Researcher: The target is the molecular chaperone Tir from a Sutterella species, possibly just one domain of it.
Target sequence: MQAEELVKRFCEREGIPFEVNASGSFSLDCDGLTVNIRSHDEGRRLSFAGEVSHGAPGEDCEPLYRAMFEAQHLYAGTFGAVFSINPDTGVLTLFRMIECEGLELEGFFDQLGNFVTVLELWTRVVARYDPQKAPQAGEPEQPFPPFAGAIRV
Starting binder, a 71-residue minibinder: DKLRFELGDNGELQFEFENDDDVTIITLDLSNPDRISVSVEKDGEEKEYDSRDEALDVVADHMVEFLESRR

Predicted starting complex, target first:
Amino acid sequence: MQAEELVKRFCEREGIPFEVNASGSFSLDCDGLTVNIRSHDEGRRLSFAGEVSHGAPGEDCEPLYRAMFEAQHLYAGTFGAVFSINPDTGVLTLFRMIECEGLELEGFFDQLGNFVTVLELWTRVVARYDPQKAPQAGEPEQPFPPFAGAIRV
Amino acid sequence: DKLRFELGDNGELQFEFENDDDVTIITLDLSNPDRISVSVEKDGEEKEYDSRDEALDVVADHMVEFLESRR
């Protein structure tokens, strides 16, 4: 099933409107976490993206970065997602690219659920490990910037 | 001190933390996307958690304790 149809059927089943933002992403709120979904390669692939930190982490976070690299090694702890650092903001991100060929709606739900769980876990880890993130009401300021590259959804 | 991740057969994610002589194994069961459970095994003792928030907090707490030991 193509990426656009997967997202449309997901929206129908969840009772939410199918709306693509100005940058071509479908943004989903999962228990207070924002997941951006994009179509790629004319609907043959889709991506999930989520922020793991509220901003750039503080100093002395090498043990955290090492654990993230260890968790994504051969996808053993991330269900196929990878961590990265937004070079413009320093925000830690989680990203997953998925092939849509042979993927049905139930498989889409499973993949999204796995991504959200990894995202939620590591958001909790980062928040605990970086104590300088004490009560910052209203952060993070920007959820994911809308990704460039038109998303046909 | 060692941290190991392993993907299980049926959507399980296993974490193994080794500190000195202590080994803690945490199994996060994601087989049901609507319900998450975590079991923690330490010193031959096993605890299970069926609340999603409690399960994720337990994993996060153990992970942070391990990360602090690496500093």
What is the site like?

Modeller: The target offers helical surfaces around P63–A71 and D110–Y129, plus a loop at Y75–F79. Hydrophobic F79, L121 and W122 lie alongside charged E120, R124 and R128. Every structure here is a computed model, and every binding outcome a prediction rather than a measurement.

Researcher: Are the binder mutations L3W and P33Y predicted to mature affinity?

Modeller: No, predicted affinity stays about flat, so the starting design remains the current lead. W3 adds a hydrogen bond to the target's E70, and Y33 newly reaches its D31, G113 and V116. Binder F5 loses target W122, however, so gains and losses may cancel.

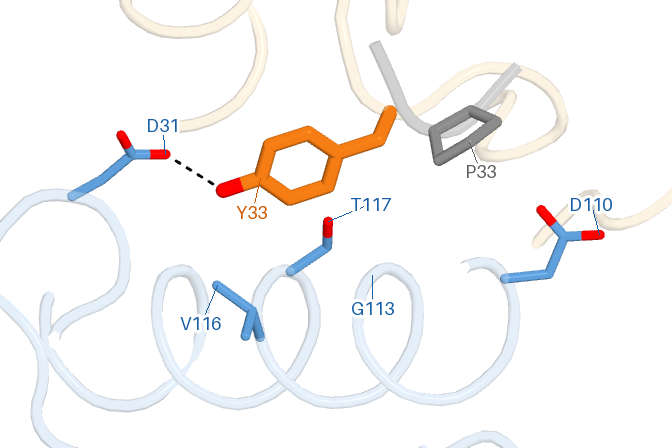
P33Y near target D31, G113 and V116, with the old side chain gray, the new one orange and target residues blue. Only one of the repeated predictions is pictured each time, with dashes for its possible hydrogen bonds; only those that persist from model to model count as bonds in the text.

Researcher: Do I36M, D57R and V59L reduce predicted affinity?

Modeller: Yes, they reduce it. M36 and L59 keep the old contacts with target T117 and L121. But D57 forms salt bridges with target R124 and R128, which R57 hardly reaches. Placing a positive charge beside two arginines probably hurts.

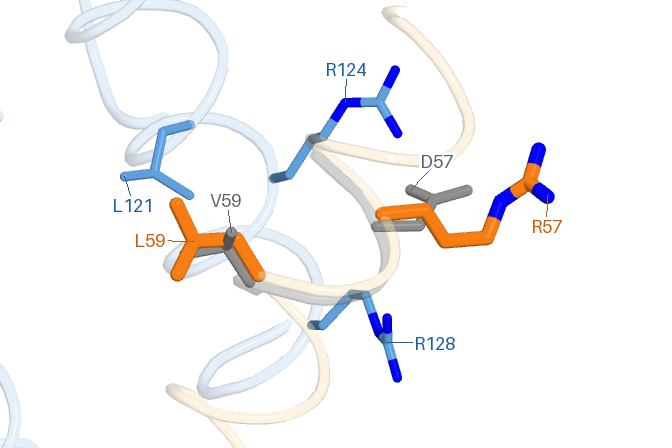
D57R and V59L with target L121, R124 and R128.

Researcher: True or false: the L13M, E45R variant should outperform the current lead.

Modeller: True, it is predicted to, and it becomes the current lead. Like leucine, M13 rests against target G77 and F79, perhaps fitting better through its flexibility. Position 45 has no steady target contact either way. The contacts don't settle which mutation helps.

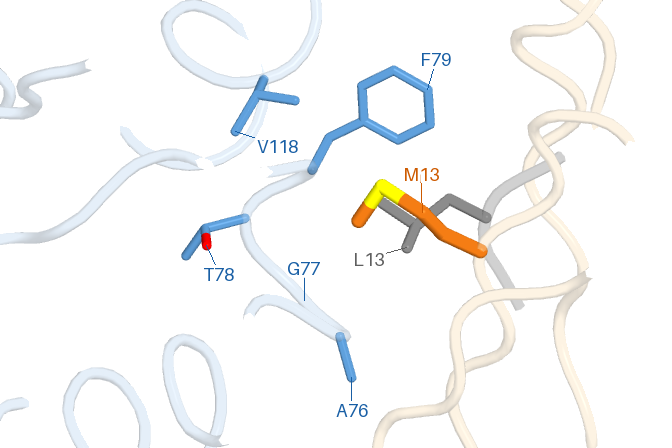
L13M beside target G77 and F79.

Researcher: Do F15E, R70L and R71H give a predicted gain in affinity?

Modeller: No, a large predicted drop. F15 covers target L121, which glutamate mostly abandons, plausibly because a charge suits that greasy patch poorly. L70 leaves target P63, and H71 trades the hydrogen bond to target Y129 for one to R152.

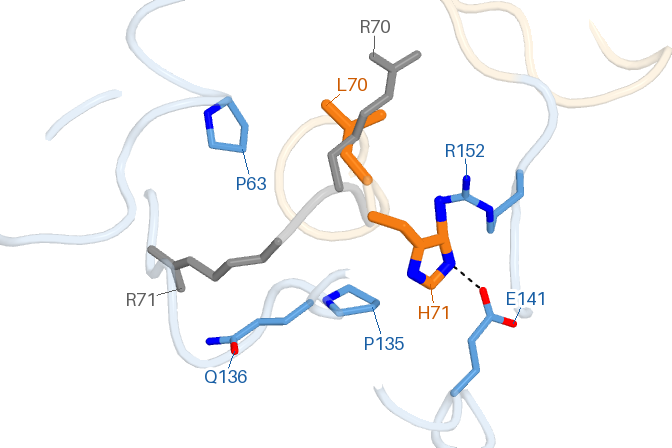
R71H and R70L near target P63, P135 and R152, with the old binder overlaid on the new pose.

Researcher: Would ordering F5L with D53F give me a better binder?

Modeller: No, a much worse one, by prediction. The F5 ring spans target E70, A71, A76, G77 and W122, while the smaller leucine keeps only A71 and G77. F53 lies against target R124 but cannot form aspartate's salt bridge.

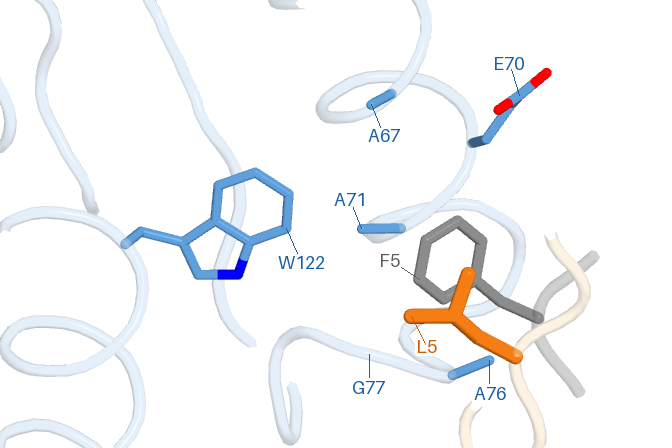
F5L among target E70, A71, A76, G77 and W122.

Researcher: Should L56P with D57G bind more tightly or more loosely than the current lead?

Modeller: Far more loosely, the models say. P56 shifts from target R124 toward L121, and G57 gives up the salt bridges to R124 and R128. Binder R52 and D53 lose theirs too. Proline and glycine both tend to destabilize helices, which may explain the wider damage.

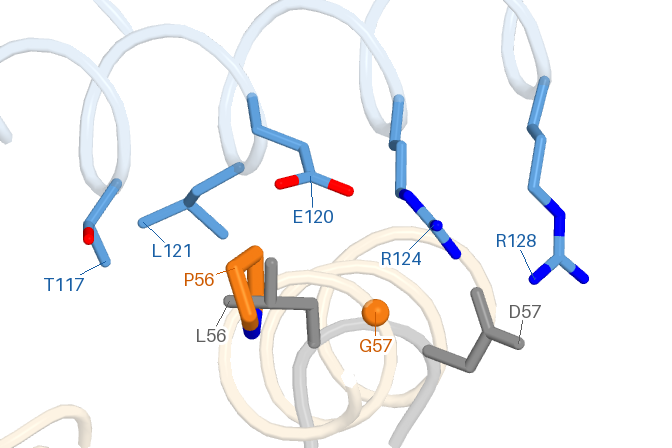
L56P and D57G facing target E120, L121, R124 and R128.

Researcher: Would E6I, G11K and D57N count as affinity maturation?

Modeller: Yes, predicted affinity improves, and this variant becomes the current lead. K11 packs against target F79, which glycine only grazes. N57 replaces the salt bridges to target R124 and R128 with hydrogen bonds, so a charge seems unnecessary there. Position 6 stays marginal to the interface. No mutation can be credited alone.

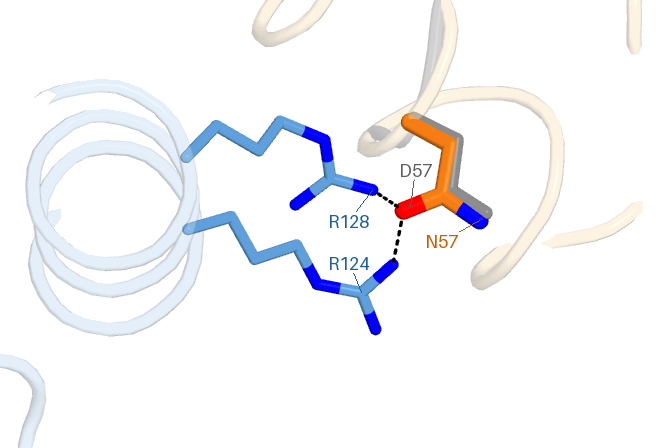
D57N with target R124 and R128.

Researcher: Do L3K, L56Y and R71L lower predicted affinity?

Modeller: Yes, sharply, and the pose shifts. Y56 adds a hydrogen bond to target T117, but L71 loses arginine's hydrogen bonds to target Y129, and K3 finds no steady partner. Binder F5 also slips off target G77 and W122. Those losses probably outweigh the new bond.

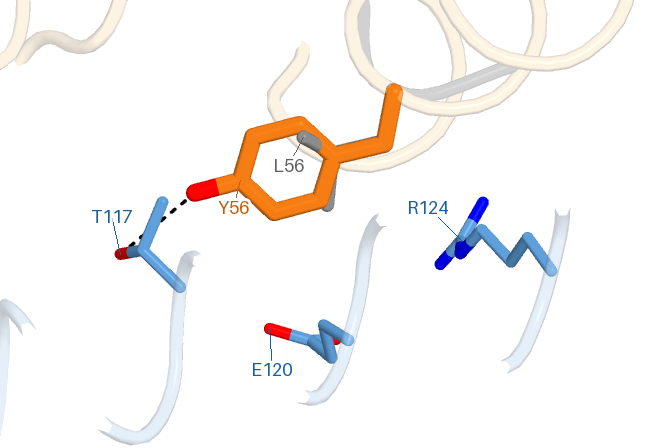
L56Y near target T117, E120 and R124, with the old binder overlaid on the new pose.

Researcher: True or false: F5E with I36T should beat the current lead.

Modeller: False, it is predicted to fall far short. E5 keeps none of the ring's contacts, T36 loses target T117, and the binder moves. Swapping hydrophobic side chains for charged or polar ones likely removes the packing that holds it in place.

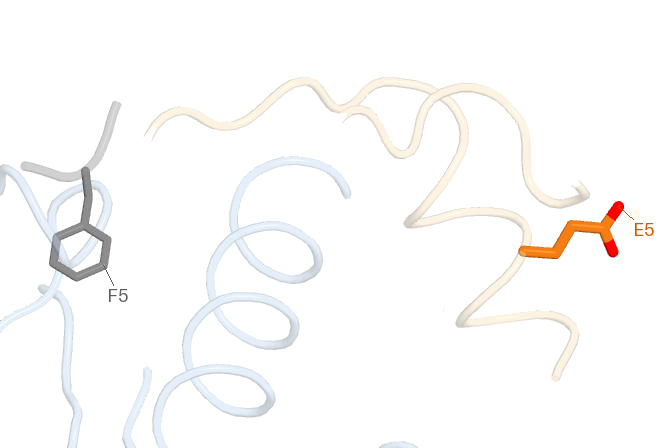
F5E, with the old binder overlaid on the new pose and no target residue close enough to draw.

Researcher: Are M13Q, L67I and R71Y gain-of-affinity mutations?

Modeller: No, together they greatly reduce predicted affinity. Q13 adds a hydrogen bond to the target's A76 backbone and I67 retains leucine's contacts, but Y71 leaves target Y129 for P63 and R66. Binder L7 and K11 also lose target F79, so both ends of the interface appear to suffer.

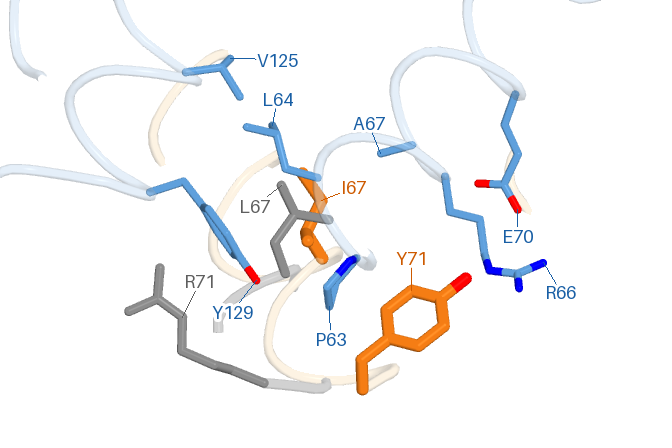
L67I and R71Y near target P63, L64, R66 and Y129.

Researcher: Would ordering L28F, R52I and R70F get me a better binder?

Modeller: No, the prediction is a far worse one. F28 gains contact with target L121, and F70 stays on target P63. I52, though, loses arginine's hydrogen bond to target T117 and salt bridge with E120, a plausible cause.

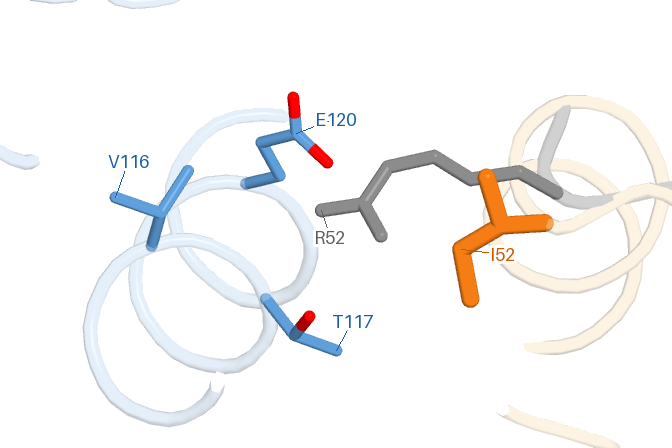
R52I near target T117 and E120.

Researcher: Is M13Y with R70V expected to bind more tightly or more loosely?

Modeller: Much more loosely, in the prediction. Both positions keep their partners, and Y13 even adds a hydrogen bond to the target's F79 backbone. Binder P33 loses target D110, G113 and N114, but the contacts don't clearly explain so large a fall.

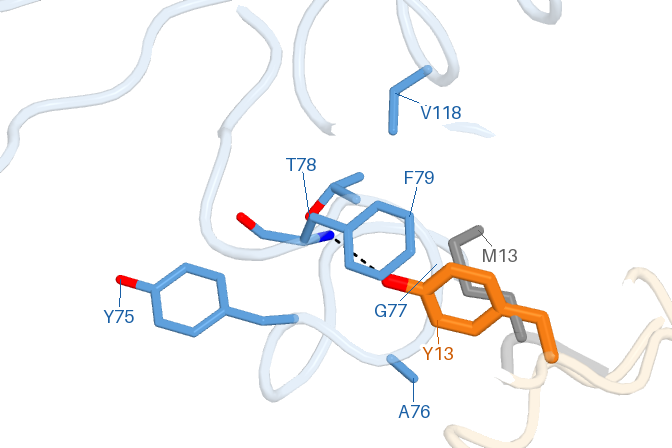
M13Y beside target G77 and F79.

Researcher: Would F15K, E68D and R71S mature affinity?

Modeller: No, they erode predicted affinity severely. K15 loses target L121, so the positive charge seems as unsuitable there as the negative one. The shorter D68 only brushes target Y129, and S71 loses it altogether.

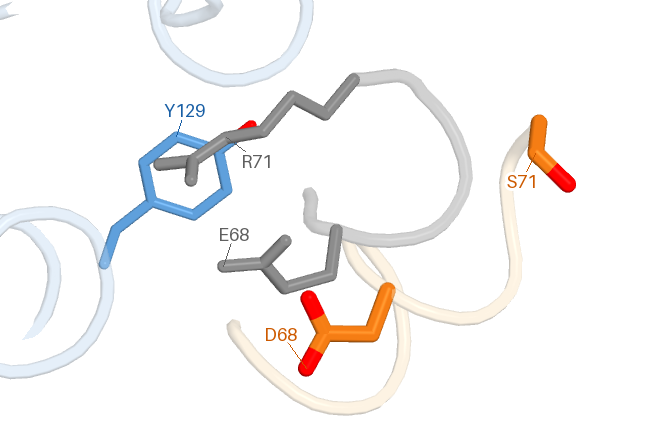
R71S and E68D near target Y129, with the old binder overlaid on the new pose.

Researcher: Do F15Y, L56S and E68D reduce predicted affinity?

Modeller: Yes, greatly. Y15 leaves target L121 to hydrogen-bond with G77 and W122, S56 bonds to target E120, and D68 again nearly loses target Y129. The new polar bonds apparently don't repay the lost packing.

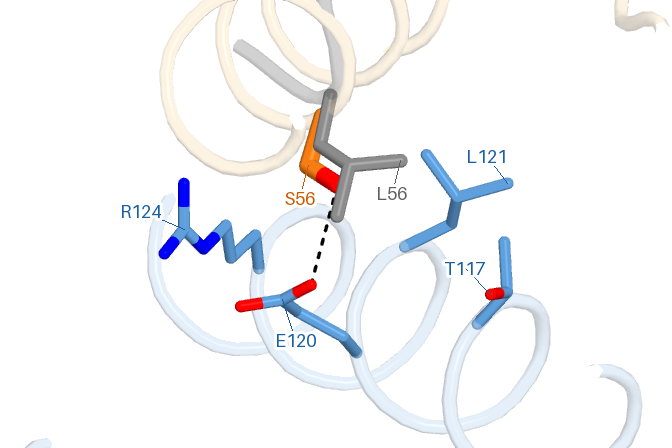
L56S facing target E120 and R124.

Researcher: True or false: L7V with L28A should outperform the current lead.

Modeller: False, it is predicted to underperform badly. V7 keeps leucine's contacts with target A76 and F79, adding G77 and a backbone hydrogen bond to A76. A28 loses only a faint contact with target L121. The interface explains little, though smaller side chains might loosen the binder's own core.

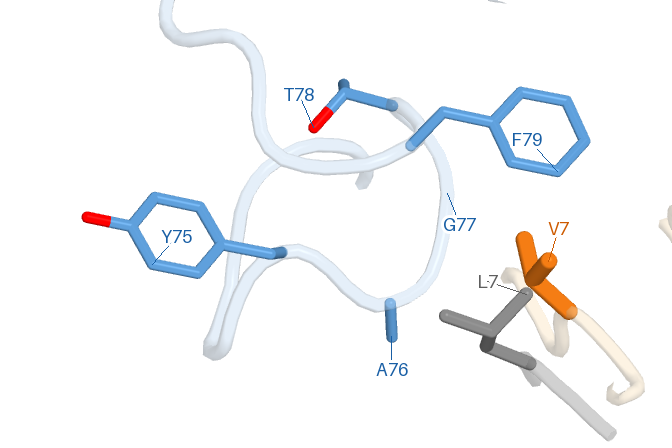
L7V against target A76, G77 and F79.

Researcher: Do F5H, N57D and R70Q bring a gain in affinity?

Modeller: No, predicted affinity falls steeply. H5 leaves phenylalanine's pocket for target E14 as the pose shifts, and Q70 loses target P63. D57 restores the salt bridges to target R124 and R128, as in earlier leads, so the more polar ring at position 5 is the likelier culprit.

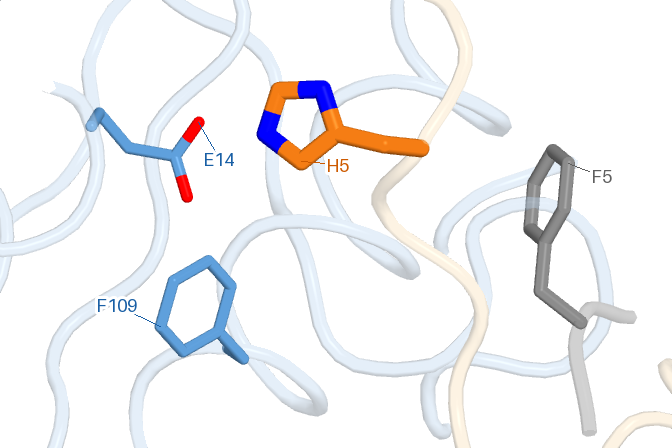
F5H near target E14 and F109, with the old binder overlaid on the new pose.

Researcher: Which design comes out best?

Modeller: The one carrying E6I, G11K, L13M, E45R and D57N. It is predicted to bind far better than the start, with a confidently modelled interface.
Final sequence: DKLRFILGDNKEMQFEFENDDDVTIITLDLSNPDRISVSVEKDGREKEYDSRDEALNVVADHMVEFLESRR

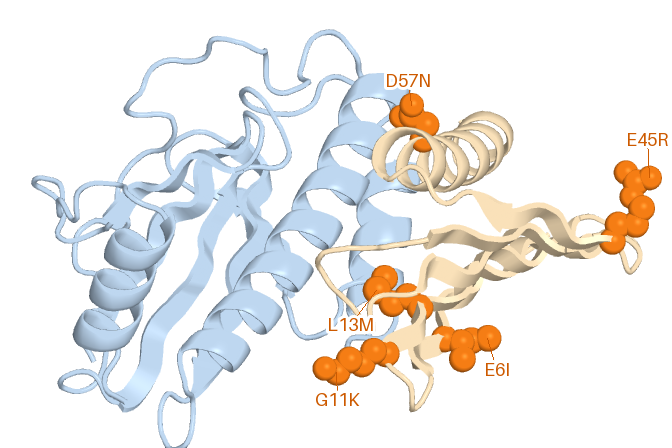
The final complex, with the target pale blue, the binder pale orange and side chains differing from the start as orange spheres.

Researcher: What does this target want from a binder?

Modeller: Mutations come in groups, so each preference is an inference. The predictions favor phenylalanine at binder positions 5 and 15, against target W122 and L121 respectively, with binder L7, K11 and M13 packing around target F79.

Along the binder's helix, they favor R52 and D53 pairing with target E120 and R124, leucine at 56, and asparagine or aspartate at 57 for target R124 and R128. At its end, they favor binder E68 and R71 on target Y129, and R70 on target P63.

They disfavor smaller or more polar residues at 5 and 15, arginine at 57, helix breakers at 56 and 57, and new hydrogen bonds bought at the cost of existing packing.